# Mutating a minibinder against a DUF433 protein

The target, a DUF433 domain-containing protein from Planctomycetota: MSAIAWPMIAIDAQGIAYVEGTRIKVIEIALDRIAHHWDVDEIRRQHPQLSLVQIHAALAYYYDNQSDCDRLIQARDQTAEALRRELENSQVQRKLR

The starting binder, 77 residues long: NKNIVRAYFRWKRFKKELLSQIKRLAEIIMNGGGGDGDLVEILKRYIKIFKVLADDDDDEEENRIAEDIYEEVVKRQ

Co-folded model of the target and the binder:
Amino acid sequence: MSAIAWPMIAIDAQGIAYVEGTRIKVIEIALDRIAHHWDVDEIRRQHPQLSLVQIHAALAYYYDNQSDCDRLIQARDQTAEALRRELENSQVQRKLR
Amino acid sequence: NKNIVRAYFRWKRFKKELLSQIKRLAEIIMNGGGGDGDLVEILKRYIKIFKVLADDDDDEEENRIAEDIYEEVVKRQ
């Protein structure tokens, strides 16, 4: 979105933000905070490879880019719901009976 | 913000349920159902879907479990 370089954040060709040097997406850190209600110390315990500064950078990026990040979270859920319906209706489920 | 929280937990619940089904199916195949090629194809499908859901996130242990099952049960066939 912005041309501003975010310290400790890497953005791939699809616009997905990661903690630089890791495979940890910014939206996962955001969800740790907003869905699990973990404070940054607890997020650090769950992701011991991350520093507190990296965690704060991810949260700052999320709140500055919230609309795009929220869209990614919702798109992931929409894909999962489509796949779940496919499995429920398929001959695959019948064979596991 | 409630919508994204609900979306997250729904996705996470489905992913966890699918992994449980992958483990159960792998056990069936290894315990004597392994001669049924249809079960192996079902397991392949479940693992493919799981990888779409798993995304490269902090859930690396679950992804490793699904990969190990694929290598041990599917590729060994």
């Amino acid at each position: 979105m912005s041309a501003i370089a975010w310290p400790m954040i890497a953005i791939d060709a699809q616009g997905i933000a990661y903690v630089e040097g890791t495979r940890i997406k910014v939206i996962e850190i955001a969800l740790d905070r907003i869905a699990h209600h973990w404070d940054v110390d607890e997020i650090r315990r769950q992701h011991p490879q991350l520093s507190l500064v990296q965690i704060h950078a991810a949260l700052a990026y999320y709140y500055d880019n919230q609309s795009d990040c929220d869209r990614l979270i919702q798109a992931r859920d929409q894909t999962a719901e489509a796949l779940r319906r496919e499995l429920e209706n398929s001959q695959v489920q019948r064979k596991l009976r | 913000n409630k919508n994204i929280v609900r979306a997250y937990f729904r996705w996470k619940r489905f992913k966890k349920e699918l992994l449980s089904q992958i483990k159960r199916l792998a056990e069936i195949i290894m315990n004597g159902g392994g001669g049924d090629g249809d079960l192996v194809e079902i397991l392949k499908r479940y693992i493919k879907i799981f990888k779409v859901l798993a995304d490269d996130d902090d859930d690396e242990e679950e992804n490793r479990i699904a990969e190990d099952i694929y290598e041990e049960v599917v590729k060994r066939q």

In the starting model, binder helix 1 lay against target L31, A35 and H36 and along the helical stretch from D70 to L87. Helix 2 covered target A80 to L96, while the following loop and helix 3 brought aspartates near target K25 and E28.

All structures and binding effects here are computed predictions, not experimental findings. Each variant was made from, and compared with, the best design so far, called the baseline.

## Y8T, R10K and D55Q

Binder Y8 packed against target L31, A35 and H36 and hydrogen-bonded to H36. R10 formed salt bridges with target D77 and E81, and D55 with target K25.

These mutations seemed highly unfavorable to predicted binding. No reliable bound structure emerged. Threonine may have been too short to replace the ring, but the three effects could not be separated.

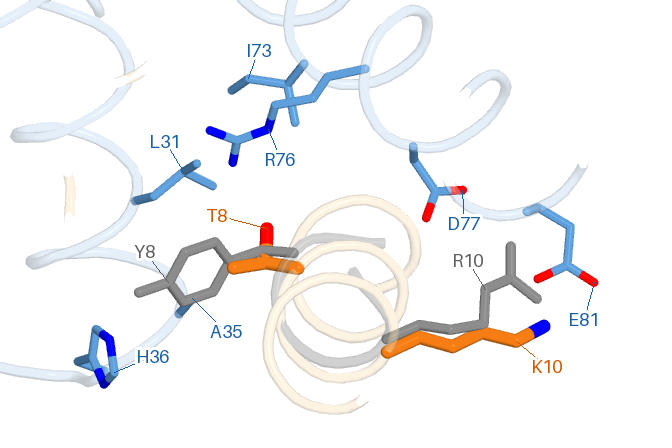
Y8T and R10K near target L31, A35, H36, D77 and E81, with old side chains gray, new ones orange and target residues blue. Here and below, any dashes link polar atoms that lie close in one sampled model; the description keeps to bonds found in a majority of the models.

## I4Y, Y8N and F14W

Binder I4 rested on target D70, I73 and Q74, Y8 on target L31, A35 and H36, and F14 on target A80, L83, R84 and L87.

With these mutations, the target was predicted to find the binder a much looser partner. The model again could not place it confidently. Both failures had removed the ring at position 8, a plausible shared cause.

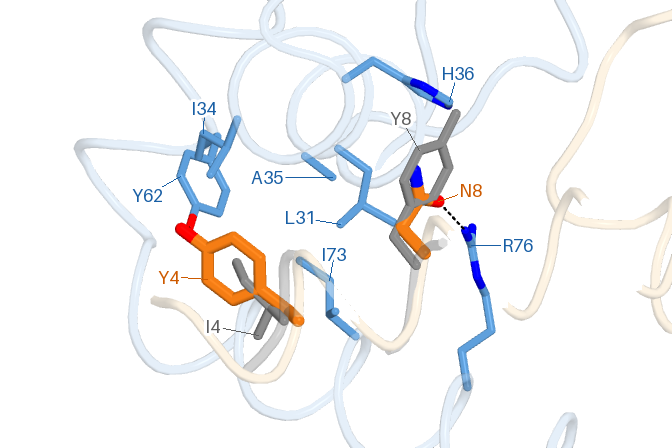
I4Y and Y8N near target L31, A35, H36 and I73.

## Y46H

Binder Y46, in helix 2, packed against target L87, V92 and L96 and hydrogen-bonded to Q93.

In the modelled complex, Y46H enhanced affinity, and it entered the baseline. The smaller histidine retained only the packing on target L87, so the contacts did not explain the gain.

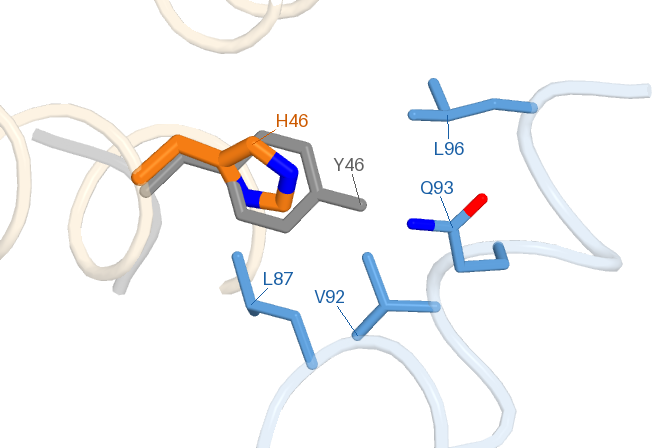
Y46H with target L87, V92, Q93 and L96.

## A7M, R45E and D56L

Binder A7 touched target D77, and R45 paired with target E86. Loop residue D56 lay against target K25, near E28, and formed a salt bridge with R76.

The combination appeared unfavorable to computed binding. M7 added packing on target Q74, E45 engaged target L87, S90 and R94, and L56 settled on target R76 and T79. These contacts may not have repaid the loss of the original salt bridges.

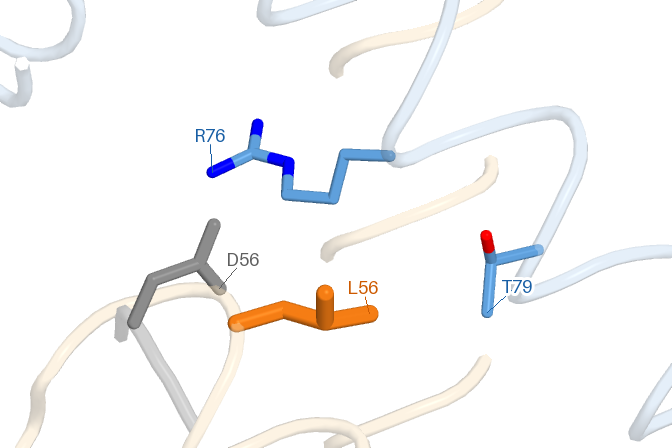
D56L with target R76 and T79, the old binder overlaid on the new pose.

## N1T, F14W, H46D and D58N

Binder N1 only grazed the target. F14 lay on target A80, L83, R84 and L87, H46 on L87, and D58 near the like-charged target E28.

Engineering these in gave the target a far looser predicted partner. T1 and N58 made little contact, W14 kept only target A80 and R84, and D46 hardly reached L87. Weaker cover of that leucine was a possible cause, since aspartate suits a nonpolar surface poorly.

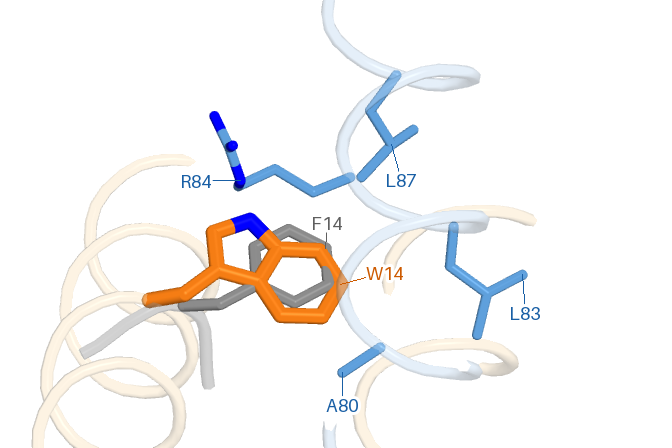
F14W with target A80, L83, R84 and L87.

## Y8H, L25F, D55K and N63R

Binder Y8 occupied the target's L31, A35 and H36 patch, and L25 touched target L96. D55 by now only brushed target K25, and N63 had no stable contact.

This variant raised the complex's predicted affinity and became the baseline. H8 preserved the packing on target L31 and A35 and the hydrogen bond to H36, suggesting that a smaller polar ring sufficed. F25 and K55 made no lasting contact, and R63 sat near the like-charged target R23. Binder V52 and L53 gained packing on target L83, but no single mutation could be credited.

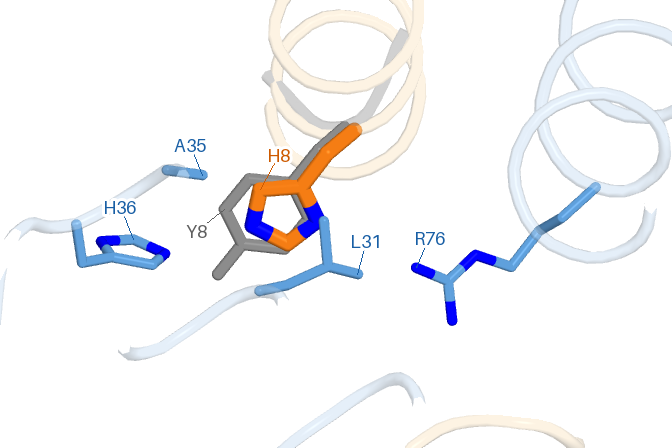
Y8H with target L31, A35, H36 and R76.

## W11F, R45K and I49V

Binder W11 packed on target R76 and A80, R45 paired with target E86, and I49 covered target L83 and L87.

The set seemed favorable to modelled binding and was carried forward. F11 and V49 kept their predecessors' partners, while K45 traded the salt bridge for packing on target L87. The backbone hydrogen bond between binder K55 and target K25 was new. Smaller side chains may have let the helices seat better, although none was tested alone.

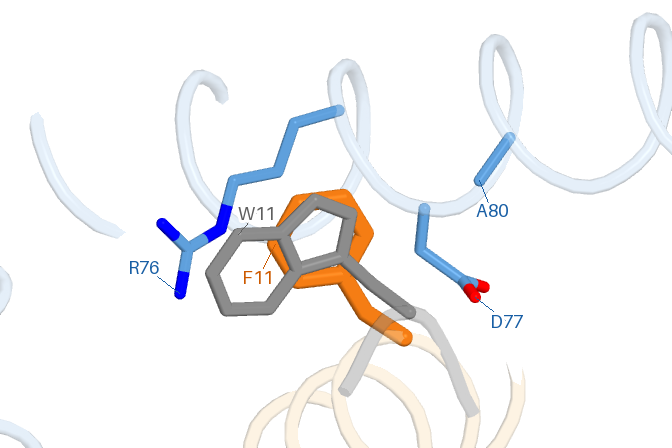
W11F with target R76, D77 and A80.

## R10Q, F14A, F25N and L39I

Binder R10 bridged target D77 and E81, and F14 packed on target A80 and R84. F25 skimmed target Q91, and L39 had no consistent contact.

So mutated, the binder was expected to hold the target more loosely. Q10 hydrogen-bonded to target D77 without forming salt bridges, A14 scarcely reached the surface, and N25 and I39 stayed clear. The lost charge and ring were the likeliest costs.

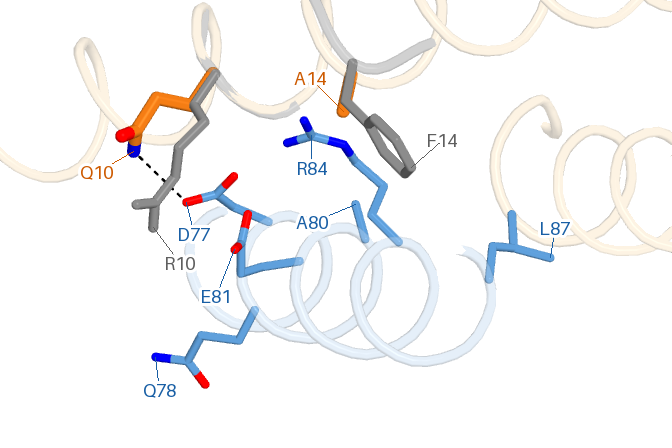
R10Q and F14A with target D77, A80, E81 and R84.

## R10E, H46D, D56E and D58I

Binder R10 paired with target D77 and E81, and H46 packed on target L87 and hydrogen-bonded to Q91. D56 bridged target K25 and R76, while D58 sat near acidic target E28 and D32.

For the complex, this variant sharply reduced predicted affinity. E10 faced target D77 with a like charge, and D46 largely lost L87. E56 kept the salt bridge to target K25 but not to R76. I58 packed on target I24, E28 and H47, though any benefit was probably swamped by those losses.

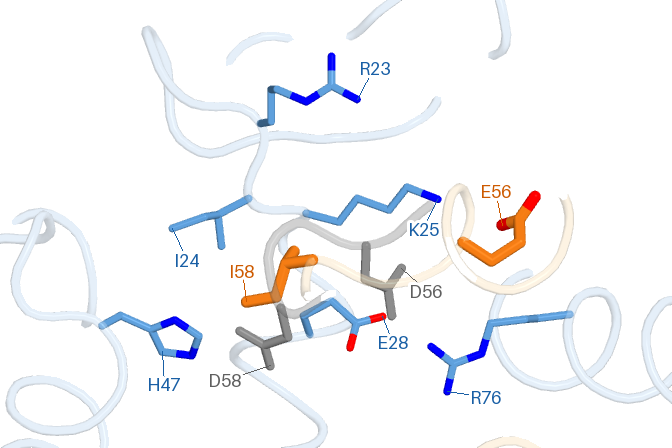
D56E and D58I with target I24, K25, E28, H47 and R76, the old binder overlaid on the new pose.

## I4V, F14E and L39A

Binder I4 sat on target D70, I73 and Q74, and F14 on target A80 and R84. L39 lay away from the interface.

These mutations appeared strongly unfavorable to predicted binding. V4 kept the same partners, and E14 even added a salt bridge with target R84. A charge may have been a poor substitute for the ring over target A80, or A39 may have weakened the binder's own packing.

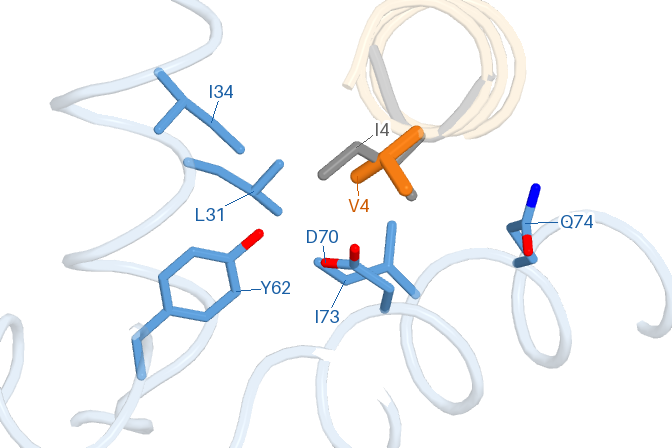
I4V with target D70, I73 and Q74.

## N3S, F9Y, F14W and D56N

Binder N3 brushed target Q74, F9 packed on target A35 and H36, and F14 on target A80 and R84. D56 held its salt bridges to target K25 and R76.

The target was predicted to find this variant a looser partner. S3 hydrogen-bonded to target Q74, Y9 to the backbone of target A35, and W14 spread onto target L83 and L87. Neutral N56, however, lost both salt bridges, which may have outweighed the additions.

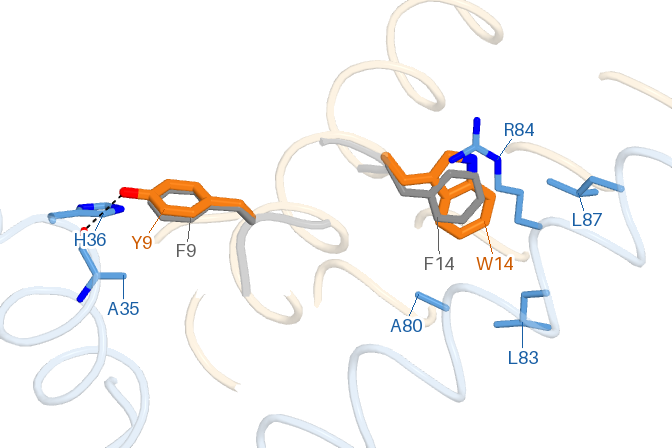
F14W and F9Y with target A35, H36, A80, L83, R84 and L87.

## I4V

Here binder I4, lying on target D70, I73 and Q74, was shortened on its own.

The mutation was about neutral for computed affinity, and the baseline stood. Valine reached the same residues. This suggested that the earlier large loss involving I4V came mainly from F14E, L39A or both.

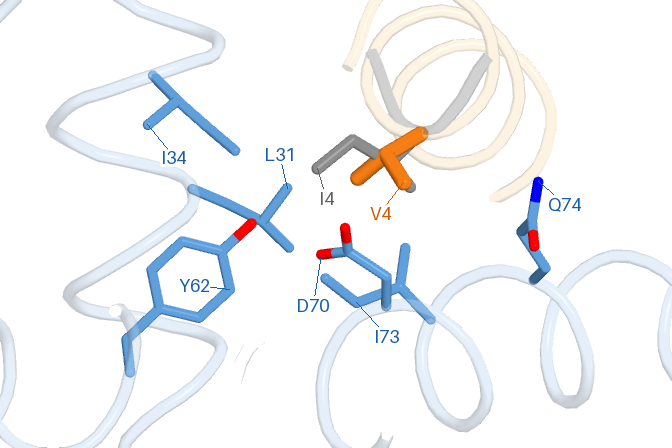
I4V alone, with target D70, I73 and Q74.

## V49F

Binder V49 packed on the target leucines L83 and L87.

V49F seemed inconsequential for predicted binding and was not kept. The ring added contact with target E86, and binder F14 regained target L83, but H46 lost its hydrogen bond to target Q91. These changes may have offset each other.

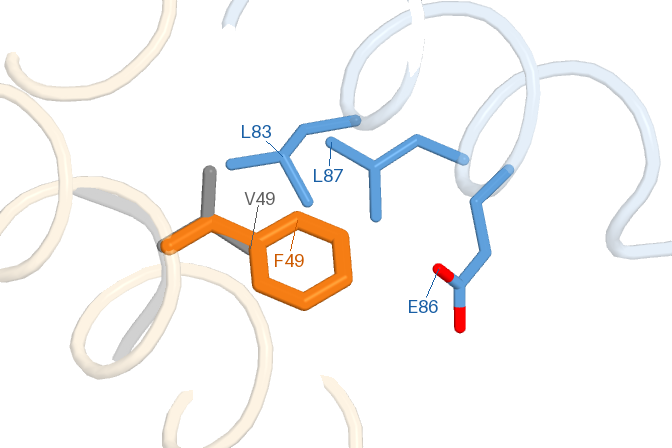
V49F with target L83, E86 and L87.

## K12R

Binder K12 made only glancing contact with target H36.

With K12R, the target had an essentially unchanged partner in the model, and lysine stayed. Arginine packed on target H36, but this probably peripheral contact added little.

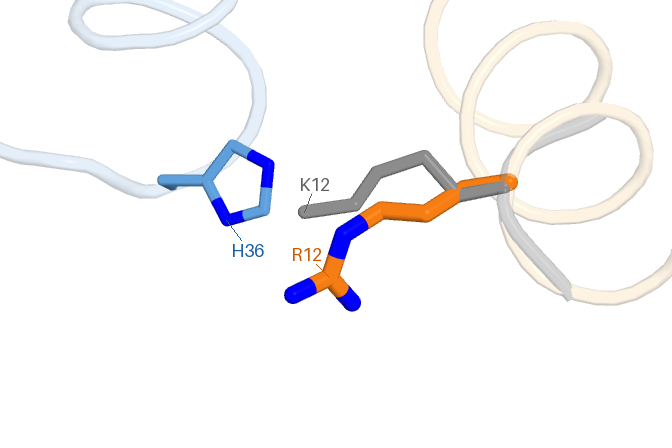
K12R with target H36.

## A7Y, I42F, K55W and D57E

Binder A7 touched target D77, I42 grazed target Q91, and K55 made a backbone hydrogen bond with target K25. D57 packed on target I24 and hydrogen-bonded with Q49 and, through backbone, E28.

This variant greatly reduced the complex's predicted affinity. Y7 engaged target Q74 and D77, and F42 reached target L87 and V92, but W55 and E57 were largely detached. Binder R10 also lost target E81. The added bulk may have displaced useful polar contacts.

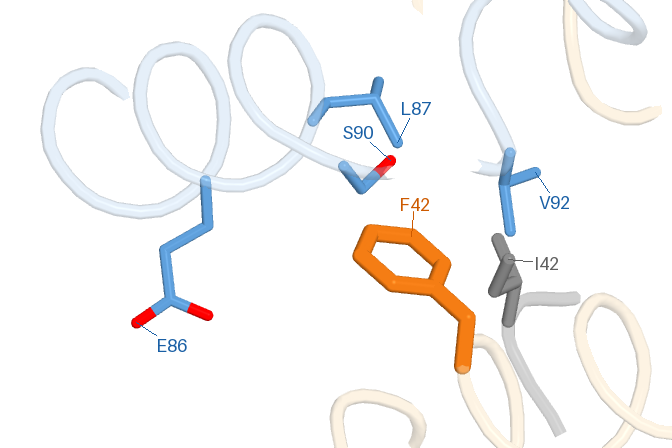
I42F with target E86, L87, S90 and V92, the old binder overlaid on the new pose.

## D57S

Binder D57, early in helix 3, contacted target I24, E28 and Q49.

Its replacement by serine appeared unfavorable to modelled binding. S57 only brushed target R23, the binder shifted, and binder K45 and H46 left target L87. Since the longer glutamate had also lost these contacts, aspartate's particular reach probably helped position the binder.

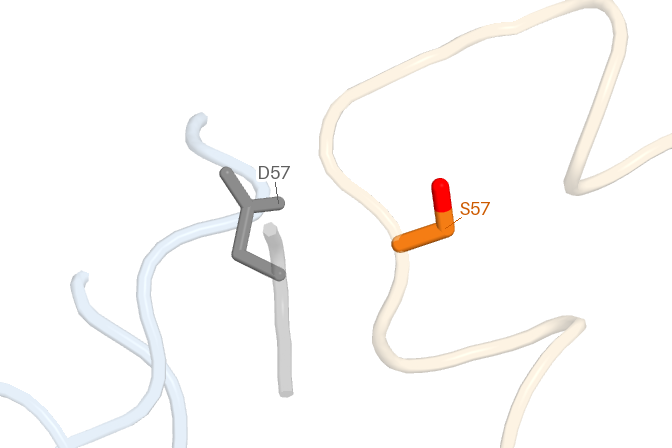
D57S, the old binder overlaid on the new pose, with no target residue close enough to draw.

## I4P, K12E and D56L

Binder I4 covered target D70, I73 and Q74, K12 skimmed target H36, and D56 paired with target K25 and R76.

These mutations were predicted to make the binder a looser partner. P4 lost target Q74, E12 remained marginal, and L56 again exchanged ionic pairing for packing on target R76 and T79. That exchange was a likely cost, and proline may also have disturbed helix 1.

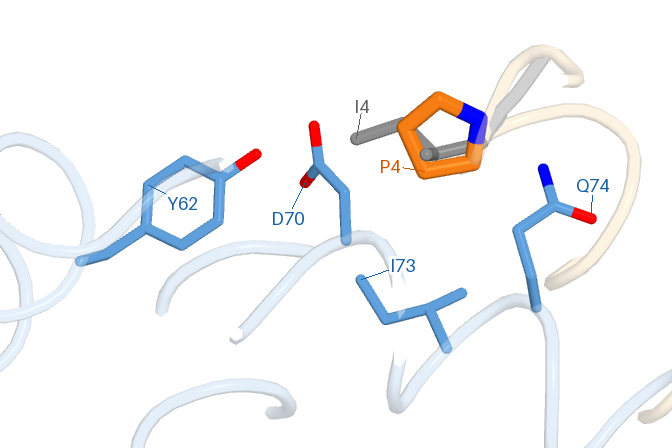
I4P with target Y62, D70, I73 and Q74.

## The final design

The best design combined Y46H with Y8H, L25F, D55K and N63R, and then W11F, R45K and I49V. It was predicted to bind far better than the start, with a confidently modelled interface.

Its sequence: NKNIVRAHFRFKRFKKELLSQIKRFAEIIMNGGGGDGDLVEILKKHIKVFKVLAKDDDDEEERRIAEDIYEEVVKRQ

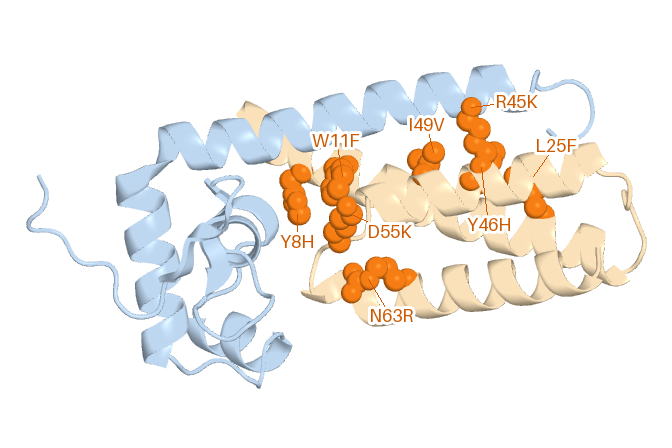
The final complex, with the target pale blue, the binder pale orange and mutated side chains as orange spheres.

## What this target wants

Along binder helix 1, the predictions favored isoleucine or valine at position 4 against target I73, and a hydrogen-bonding ring at 8, beside F9, against target A35 and H36. They favored arginine at 10 for target D77 and E81, and phenylalanines at 11 and 14 over target A80. On helix 2, histidine beat tyrosine at 46, and with K45, L53 and a nonpolar residue at 49 it covered target L83 and L87. Beyond that helix, they favored D56 for target K25 and R76, and D57 for target I24, E28 and Q49.

The predictions argued against small ringless residues at 8, aspartate at 46, and replacing R10, F14, D56 or D57. Of these warnings, only the one for D57 rested on an isolated mutation. Extra contacts alone did not reliably improve predicted binding, especially when existing salt bridges were lost.